# Editing an antibody Fv against a winged helix-turn-helix regulator

The target was a winged helix-turn-helix transcriptional regulator from the Terrabacteria group.

Target sequence: MRVSPDFHEAVELIGKRWTGAIVWALSERSHYFAELTHVVPGLSDRLLSRRLRELESEGVVERNVHAGTPPRVSYALTEKGRALRPAIRELRAWAQRWNGTHS

Starting Fv, with heavy chain (HC) and light chain (LC) each numbered sequentially: VH: EVQLVESGGGLVQPGGSLRLSCAASGYTSSGGYQHWVRQAPGKGLEWVARVSPSTGITSYNQKFKGRFTLSVDNSKNTAYLQMNSLRAEDTAVYYCARLMIGWWGQGTLVTVSS VL: DIQMTQSPSSLSASVGDRVTITCRSSQSVDDDPGFNDLHWYQQKPGKAPKLLIYTADTLKSGVPSRFSGSGSGTDFTLTISSLQPEDFATYFCSQEYLTFYTFGQGTKVEIK

The predicted pose of the binder on its target:
């Protein structure tokens, strides 16, 4: 039995620190970069930016630059990114069910 | 797999007009930026313009001084580059691309000659 | 307007050589953080370009680890640690600033 290269690559992408949280936040709606800094607690601006550019390069998010003073950047899930929603939802449900804080 | 396919290239006289198309297959999102990049024979790459399919917002290389106009038709997953007042120096292969994702079409040749 | 200058314009090398290409920008990538990035592309004859490295030093997925990028400010370097037959191509740097892109003139890497 061998792990599929496609599955391995998907897990390596989603498993990067904070990536799941970013995709979850964007699953609700597009966000300006400044909004994402509040939605994903504990994530520095520099790391957030790097994660978003990585996701953009993999076709999971789209980046939009809005002209102005100052300029602003927004992010939204692409069709490929939205296709991850069911997987993220199931991972959330699994974490809630099996969390060590049993309620 | 996503494919970007350019079309509409050909021979045109100086001062003429041509409309290039960039059709995406296997990708229906209107998000992100669709870019045009050209390459004159034996020369390097030159960024032409981009459009956001989701917002319609465009940005142009100022070198083209409003001679080129981008538009999108999301019902067809197609972006268009309208080129007017063509000159001999506009002769190039024109690529459509999603630069950051790394998707490029095969290019379409535009030749501006008498 | 941003100007990008690559050096050298061309070079000849043998398989196994270490190859270094430099790129200088008229505008620092450190200006306007978050809106200013440097990228590297490879192009083979008759083919569309291929993204190798984005944000100066991040390898695009699927690109061999023999490629690396470095630099800051106005000076950037693409290195191929051990040149392979498939690496003979033209290499371009580009700067993405706000909504605009500028490409360097290219560096042709030829077989010796």
């Amino acid at each position: 039995m061998r792990v599929s290269p496609d599955f391995h690559e998907a897990v390596e992408l989603i498993g990067k620190r904070w990536t799941g949280a970013i995709v979850w936040a964007l699953s609700e709606r597009s966000h300006y970069f400044a909004e994402l800094t509040h939605v994903v607690p504990g994530l520095s601006d520099r790391l957030l930016s790097r994660r978003l550019r990585e996701l953009e390069s993999e076709g999971v998010v789209e980046r939009n630059v809005h002209a102005g003073t100052p300029p602003r950047v927004s992010y939204a899930l692409t069709e490929k990114g939205r296709a991850l929603r069911p997987a993220i939802r199931e991972l959330r449900a699994w974490a809630q069910r099996w969390n060590g804080t049993h309620s | 797999e996503v494919q970007l396919v350019e079309s509409g290239g050909g021979l045109v006289q100086p001062g003429g007009s041509l409309r290039l198309s960039c059709a995406a297959s296997g990708y229906t999102s209107s998000g992100g930026y669709q870019h045009w990049v050209r390459q004159a024979p034996g020369k390097g790459l030159e960024w032409v313009a981009r459009v956001s399919p989701s917002t319609g917002i465009t940005s142009y290389n100022q070198k083209f001084k409003g001679r080129f106009t981008l538009s999108v038709d999301n019902s067809k997953n197609t972006a268009y580059l309208q080129m007017n007042s063509l000159r001999a120096e506009d002769t190039a292969v024109y690529y459509c691309a999603r630069l950051m994702i790394g998707w490029w079409g095969q290019g379409t040749l535009v030749t501006v000659s008498s | 307007d941003i100007q990008m200058t690559q050096s050298p314009s061309s070079l000849s090398a043998s398989v196994g050589d270490r190859v270094t290409i430099t790129c200088r920008s008229s505008q620092s990538v450190d200006d306007d953080p978050g809106f200013n990035d440097l990228h590297w592309y490879q192009q083979k004859p008759g083919k569309a370009p291929k993204l190798l490295i984005y944000t100066a030093d991040t390898l695009k997925s699927g690109v061999p680890s023999r490629f690396s990028g470095s630099g800051s400010g106005t000076d950037f370097t693409l290195t191929i640690s051990s040149l392979q037959p498939e690496d003979f191509a033209t290499y371009f740097c580009s700067q993405e600033y706000l909504t605009f892109y500028t490409f360097g003139q290219g560096t042709k890497v030829e077989i010796k």

All structures and binding effects here, however plausible, were computed rather than measured.

## 1. HC S29T and Y33F, LC K60Q and E96Q

Predicted affinity fell far below the starting design, the first baseline. HC Tyr33 had hydrogen-bonded to target Asn64 and the Val65 backbone, LC Lys60 had bonded to the Ser57 backbone, and LC Glu96 had formed salt bridges with Arg53 and Arg63. HC Ser29 had only grazed the target. The candidate could not be placed reliably, but losing the tyrosine hydroxyl and the glutamate charge plausibly contributed.

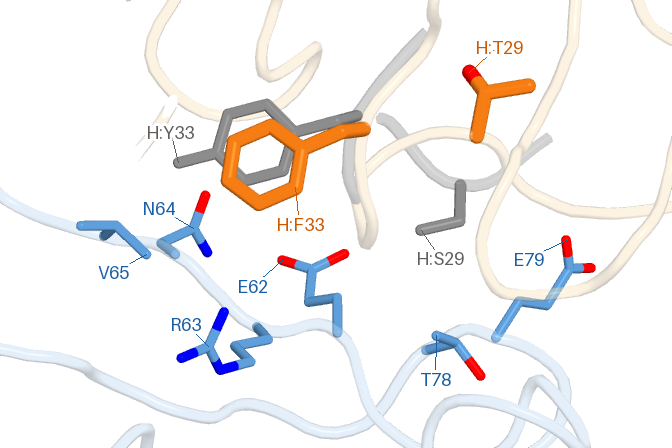
HC Y33F and S29T overlaid on the earlier pose near target Asn64, Val65 and Glu79, with old side chains gray, new ones orange and target residues blue. In every panel, a dashed line is a polar contact in that particular model; some don't hold up in repeat predictions, and the text doesn't count them.

## 2. HC P53R, LC F35L

Modelled binding improved, and both edits entered the baseline. In CDR-L1, LC Phe35 had rested against target Val65, Pro71, Arg72 and Val73, whereas Leu35 lay against Ser49 and Arg50. Nearby LC Asp32 gained salt bridges to target Arg53 and Arg63, although hydrogen bonds elsewhere were lost. HC position 53 made no lasting contact either way. A rearranged light-chain loop may explain the gain, but neither edit was tested alone.

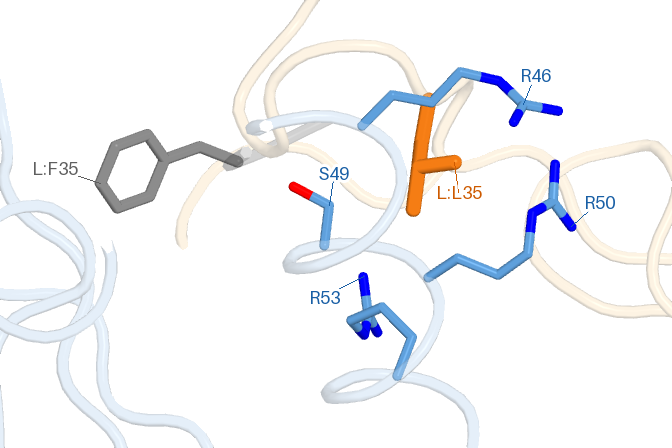
LC F35L near target Ser49 and Arg50, with the old binder overlaid on the new pose.

## 3. HC S29Q, LC E96D

This pair seemed to hurt predicted binding badly. In CDR-L3, the shorter LC Asp96 kept the salt bridge to target Arg53, but held Arg63 only through a backbone hydrogen bond and sat near the like-charged Glu56. LC Asp32 lost its salt bridges too, and HC Gln29 gave up serine's contact with target Thr78. The acid at LC 96 apparently needed glutamate's reach.

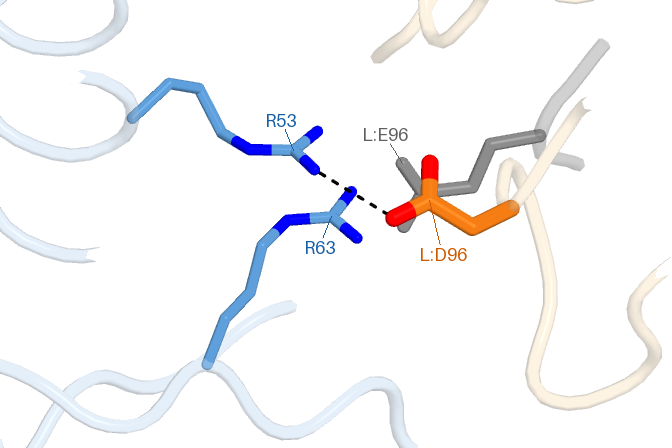
LC E96D beside target Arg53 and Arg63.

## 4. HC Y27F, LC D37T

Predicted affinity diminished against the baseline. LC Asp37 in CDR-L1 had formed a salt bridge with target Arg53, which the neutral Thr37 only brushed. Neither residue at HC 27 engaged the target consistently, so the missing charge was the likelier cause.

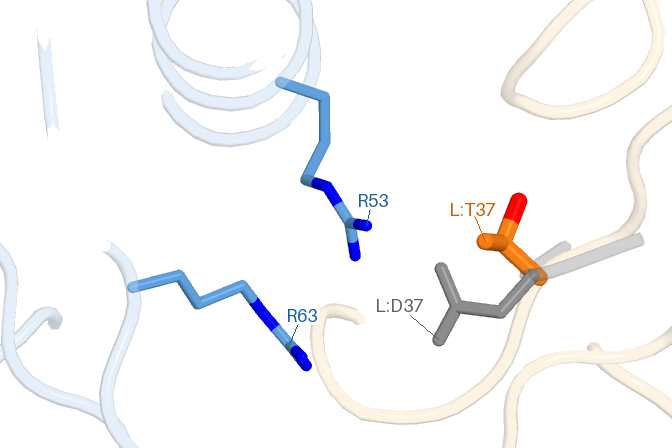
LC D37T beside target Arg53 and Arg63.

## 5. HC S29L, LC G34Q

Computed binding improved, and this candidate became the baseline. LC Gly34 had scarcely reached target Arg46, while Gln34 lay against Phe33 and made a backbone hydrogen bond with Arg63. HC Tyr33 regained its bond to the target Val65 backbone. These gains perhaps outweighed the loss of LC Asp32's salt bridges and of the target Thr78 contact, which HC Leu29 did not keep.

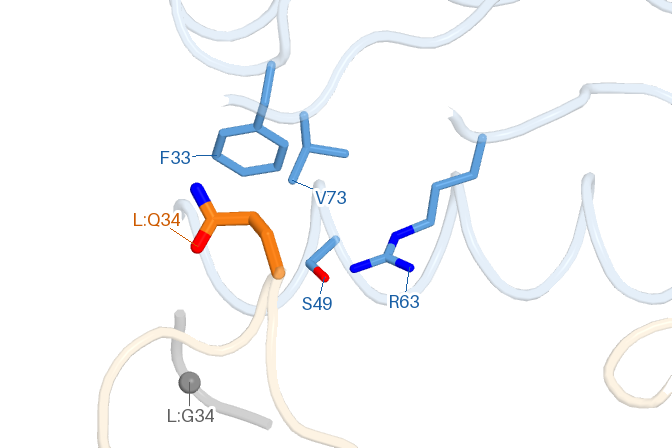
LC G34Q near target Phe33 and Arg63, with the old binder overlaid on the new pose.

## 6. HC M100I, LC Q34G, E96D and T99L

These edits appeared to weaken predicted binding severely. No dependable pose emerged. In the baseline, HC Met100 of CDR-H3 had stretched across target Arg53, Glu56 and Ser57, a surface that a shorter, branched isoleucine might cover poorly. The candidate also removed LC Gln34's side chain, shortened LC Glu96 and replaced LC Thr99 beside target Val65, so no single cause stood out.

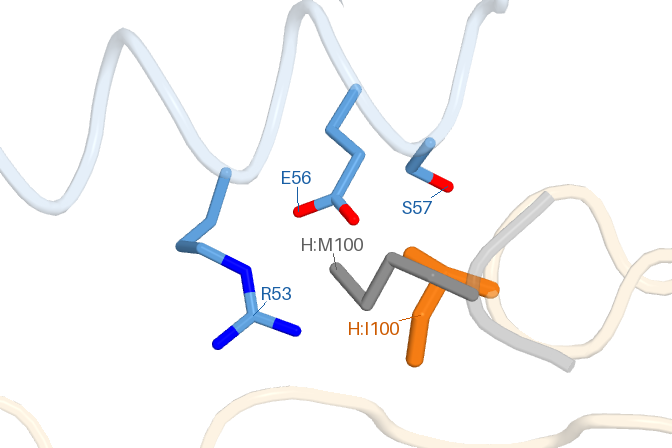
HC M100I beside target Arg53, Glu56 and Ser57.

## 7. HC Y27R, LC D37Y

Predicted affinity dropped below the baseline. LC Tyr37 hydrogen-bonded to target Ser49 and leaned on Arg53, but could not replace aspartate's salt bridge. HC Arg27 paired with target Glu9, where tyrosine had touched Lys80. The pose shifted, and HC Tyr33 lost its bond to the target Val65 backbone. As with threonine, a neutral residue at LC 37 seemed a poor partner for the arginine.

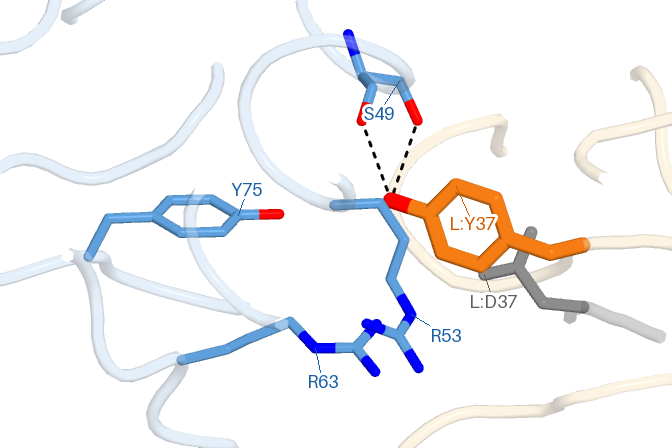
LC D37Y among target Ser49, Arg53, Arg63 and Tyr75.

## 8. HC T28N, Y33Q and M100Q, LC K60R

Modelled binding deteriorated sharply. HC Gln100 touched only target Glu56, leaving methionine's contacts with Arg53 and Ser57 behind. HC Gln33 bonded to target Asn64 and the Arg63 backbone instead of Val65. LC Arg60 lost lysine's bond to the target Ser57 backbone, and LC Asp37 lost its salt bridge. New hydrogen bonds, including one from the HC Asn28 backbone to target Glu79, apparently could not make up for the weaker hold on the Arg53 helix.

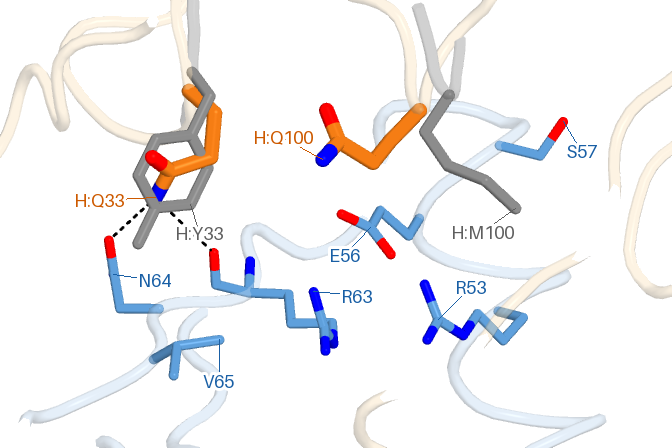
HC Y33Q and M100Q near target Arg53, Glu56, Ser57, Asn64 and Val65.

## 9. HC Y33W, LC H39Q, Y54K and K60N

This set looked very damaging to predicted binding. The framework residue LC Tyr54 had covered target Arg53, Glu54 and Ser57, but Lys54 kept only the hydrogen bond to Ser57. The bulkier HC Trp33 engaged target Glu62 and the Arg63 backbone rather than Val65. LC Asn60 made no lasting contact, nor did either residue at LC 39. HC Met100 and LC Asp37 also let go of target Arg53, again suggesting that its surroundings mattered.

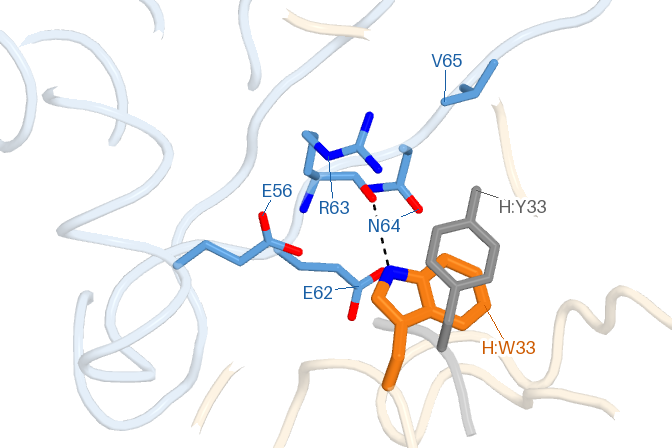
HC Y33W along target Glu62, Arg63, Asn64 and Val65.

## 10. HC Y27M and M100S, LC D57S and S61D

Predicted affinity was greatly diminished. The candidate's position was too uncertain to read contacts from. HC Ser100 offered little of methionine's nonpolar surface, and HC Met27 replaced the ring beside target Lys80. In CDR-L2, LC Ser57 removed the charge that had paired with target Arg50, while LC Asp61 put an acid where serine had bonded to target Glu58. Any of these could have contributed.

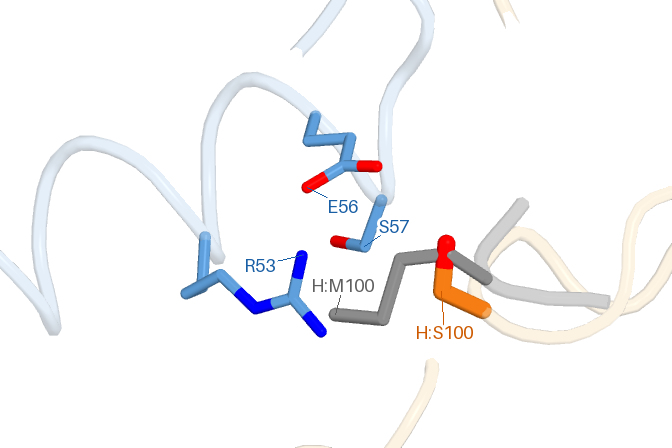
HC M100S overlaid on the earlier pose beside target Arg53, Glu56 and Ser57.

## 11. HC G31R and S52F, LC Y54W and S61R

Computed binding fell far behind the baseline. LC Trp54 still covered target Arg53 and Glu54 but lost Ser57, to which tyrosine had hydrogen-bonded. Elsewhere the changes looked harmless or helpful: LC Arg61 formed salt bridges with target Glu9 and Glu58, HC Phe52 settled against Asn64, and HC Arg31 skimmed Glu62 as glycine had. The contacts did not fully explain so large a drop.

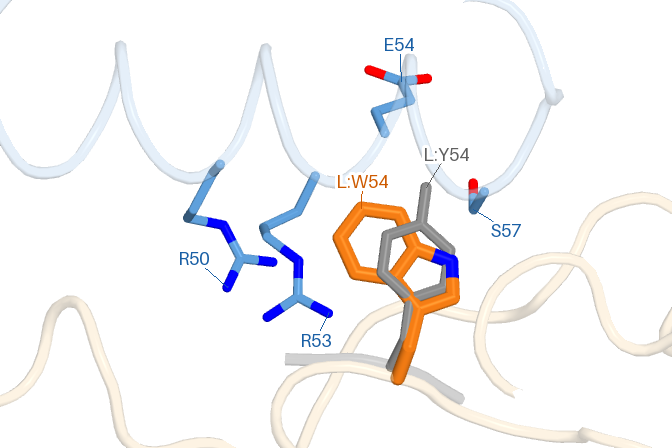
LC Y54W beside target Arg50, Arg53, Glu54 and Ser57.

## 12. HC G31R and I101L, LC T58H and T99W

These edits seemed to cost a great deal of predicted binding. The model yielded no trustworthy arrangement. In the baseline, HC Ile101 had rested on target Gly59 and LC Thr99 on Val65, while LC Thr58 had hydrogen-bonded to Arg50. Arginine, histidine and tryptophan all added bulk at the interface, so crowding was a possible explanation.

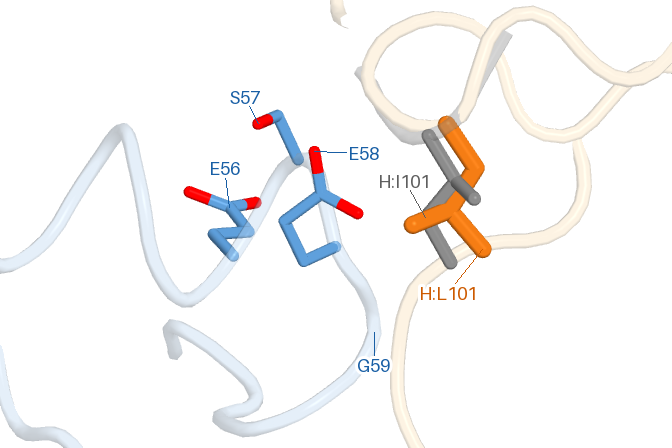
HC I101L overlaid on the earlier pose near target Ser57, Glu58 and Gly59.

## 13. HC Y27N, I101V and G102S, LC T99N

Predicted affinity rose above the baseline, and all these edits were kept. The smaller HC Val101 lay against target Ser57 instead of Gly59, which HC Leu29 now touched. HC Ser54 gained a hydrogen bond to target Asn64, and LC Asn99 preserved the Val65 contact. HC Asn27 gave up target Lys80, and HC Ser102 made no lasting contact. The heavy chain may have seated better, even though HC Arg50 came close to the like-charged target Arg63.

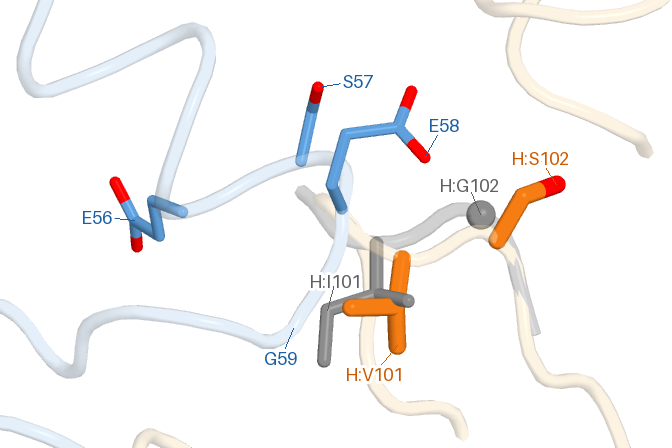
HC I101V and G102S near target Glu56, Ser57, Glu58 and Gly59.

## 14. HC S54E, LC T55E

Modelled binding worsened markedly. In CDR-H2, HC Ser54 had hydrogen-bonded to target Glu62 and Asn64. Glutamate lost these bonds and brought its charge close to Glu62, while HC Ser52 also lost hold of Asn64. LC Glu55 touched target Arg50 as well as threonine's partner Arg53, but formed no salt bridge. Repulsion and broken hydrogen bonds along the target strand were the likelier cause.

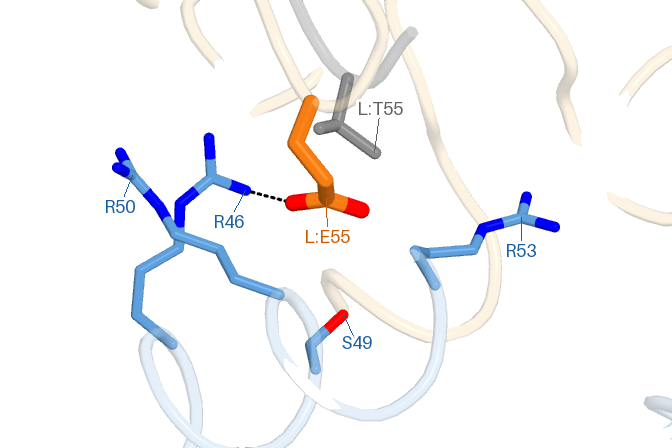
LC T55E near target Arg46, Ser49, Arg50 and Arg53.

## 15. HC Y33W and S54H, LC D37E and E96M

This combination appeared to set predicted binding far back. LC Met96 touched target Arg63 but could form no salt bridges, and LC Glu37 hardly reached Arg53 despite keeping its charge. HC His54 lost serine's hydrogen bonds, and HC Trp33 again bonded to the target Arg63 backbone instead of Val65. Both the charge pairing and the hold on the strand had eroded, which probably explained the decline.

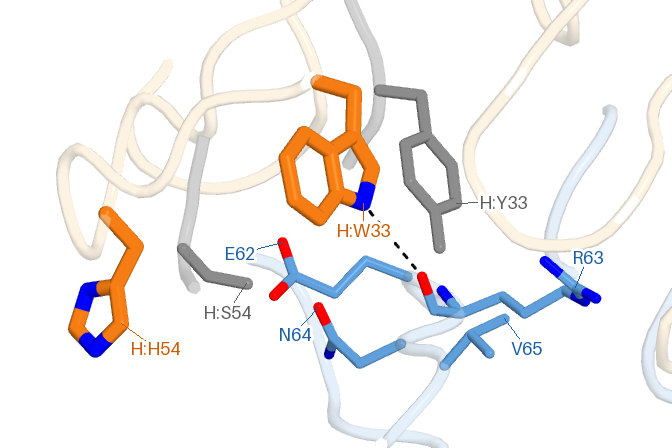
HC Y33W and S54H along target Glu62, Arg63, Asn64 and Val65.

## The resulting design

Candidate 13 was the best overall, with a confidently modelled interface and far better predicted binding than the start. It carried HC Y27N, S29L, P53R, I101V and G102S, and LC G34Q, F35L and T99N. In this model, LC Leu35 lay against target Val65, Pro71 and Val73, much as the original phenylalanine had.

Final sequence: VH: EVQLVESGGGLVQPGGSLRLSCAASGNTLSGGYQHWVRQAPGKGLEWVARVSRSTGITSYNQKFKGRFTLSVDNSKNTAYLQMNSLRAEDTAVYYCARLMVSWWGQGTLVTVSS VL: DIQMTQSPSSLSASVGDRVTITCRSSQSVDDDPQLNDLHWYQQKPGKAPKLLIYTADTLKSGVPSRFSGSGSGTDFTLTISSLQPEDFATYFCSQEYLNFYTFGQGTKVEIK

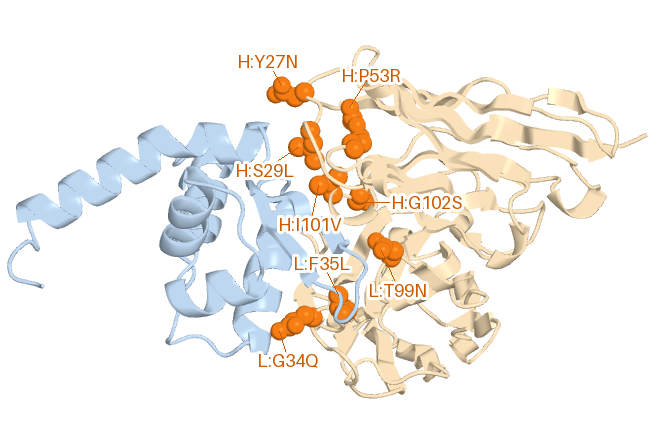
The whole final complex, with the target pale blue, the binder pale orange and side chains that differ from the start as orange spheres.

## What this target wants from a binder

Edits always came in groups, so preferences at single positions remain inferences. The predictions favored acids of the right length at the target's arginines: LC Asp37 for Arg53, LC Glu96 for Arg53 and Arg63, and LC Asp57 for Arg50. They favored covering the target helix from Arg53 to Ser57 with the long, flexible HC Met100 and with LC Tyr54, which offered both a ring and a hydroxyl. LC Lys60 added a bond to the target Ser57 backbone.

Along the target strand from Glu62 to Val65, the predictions favored HC Tyr33 and small hydrogen-bonding side chains at HC 52 and 54. The gains came with modest residues around this core, including HC Val101 and LC Gln34, Leu35 and Asn99.

The predictions disfavored neutralizing or resizing LC Asp37 and Glu96, replacing HC Tyr33, HC Met100 or LC Tyr54, and placing an acid beside target Glu62. New contacts at the rim did not rescue candidates that had disturbed these central ones.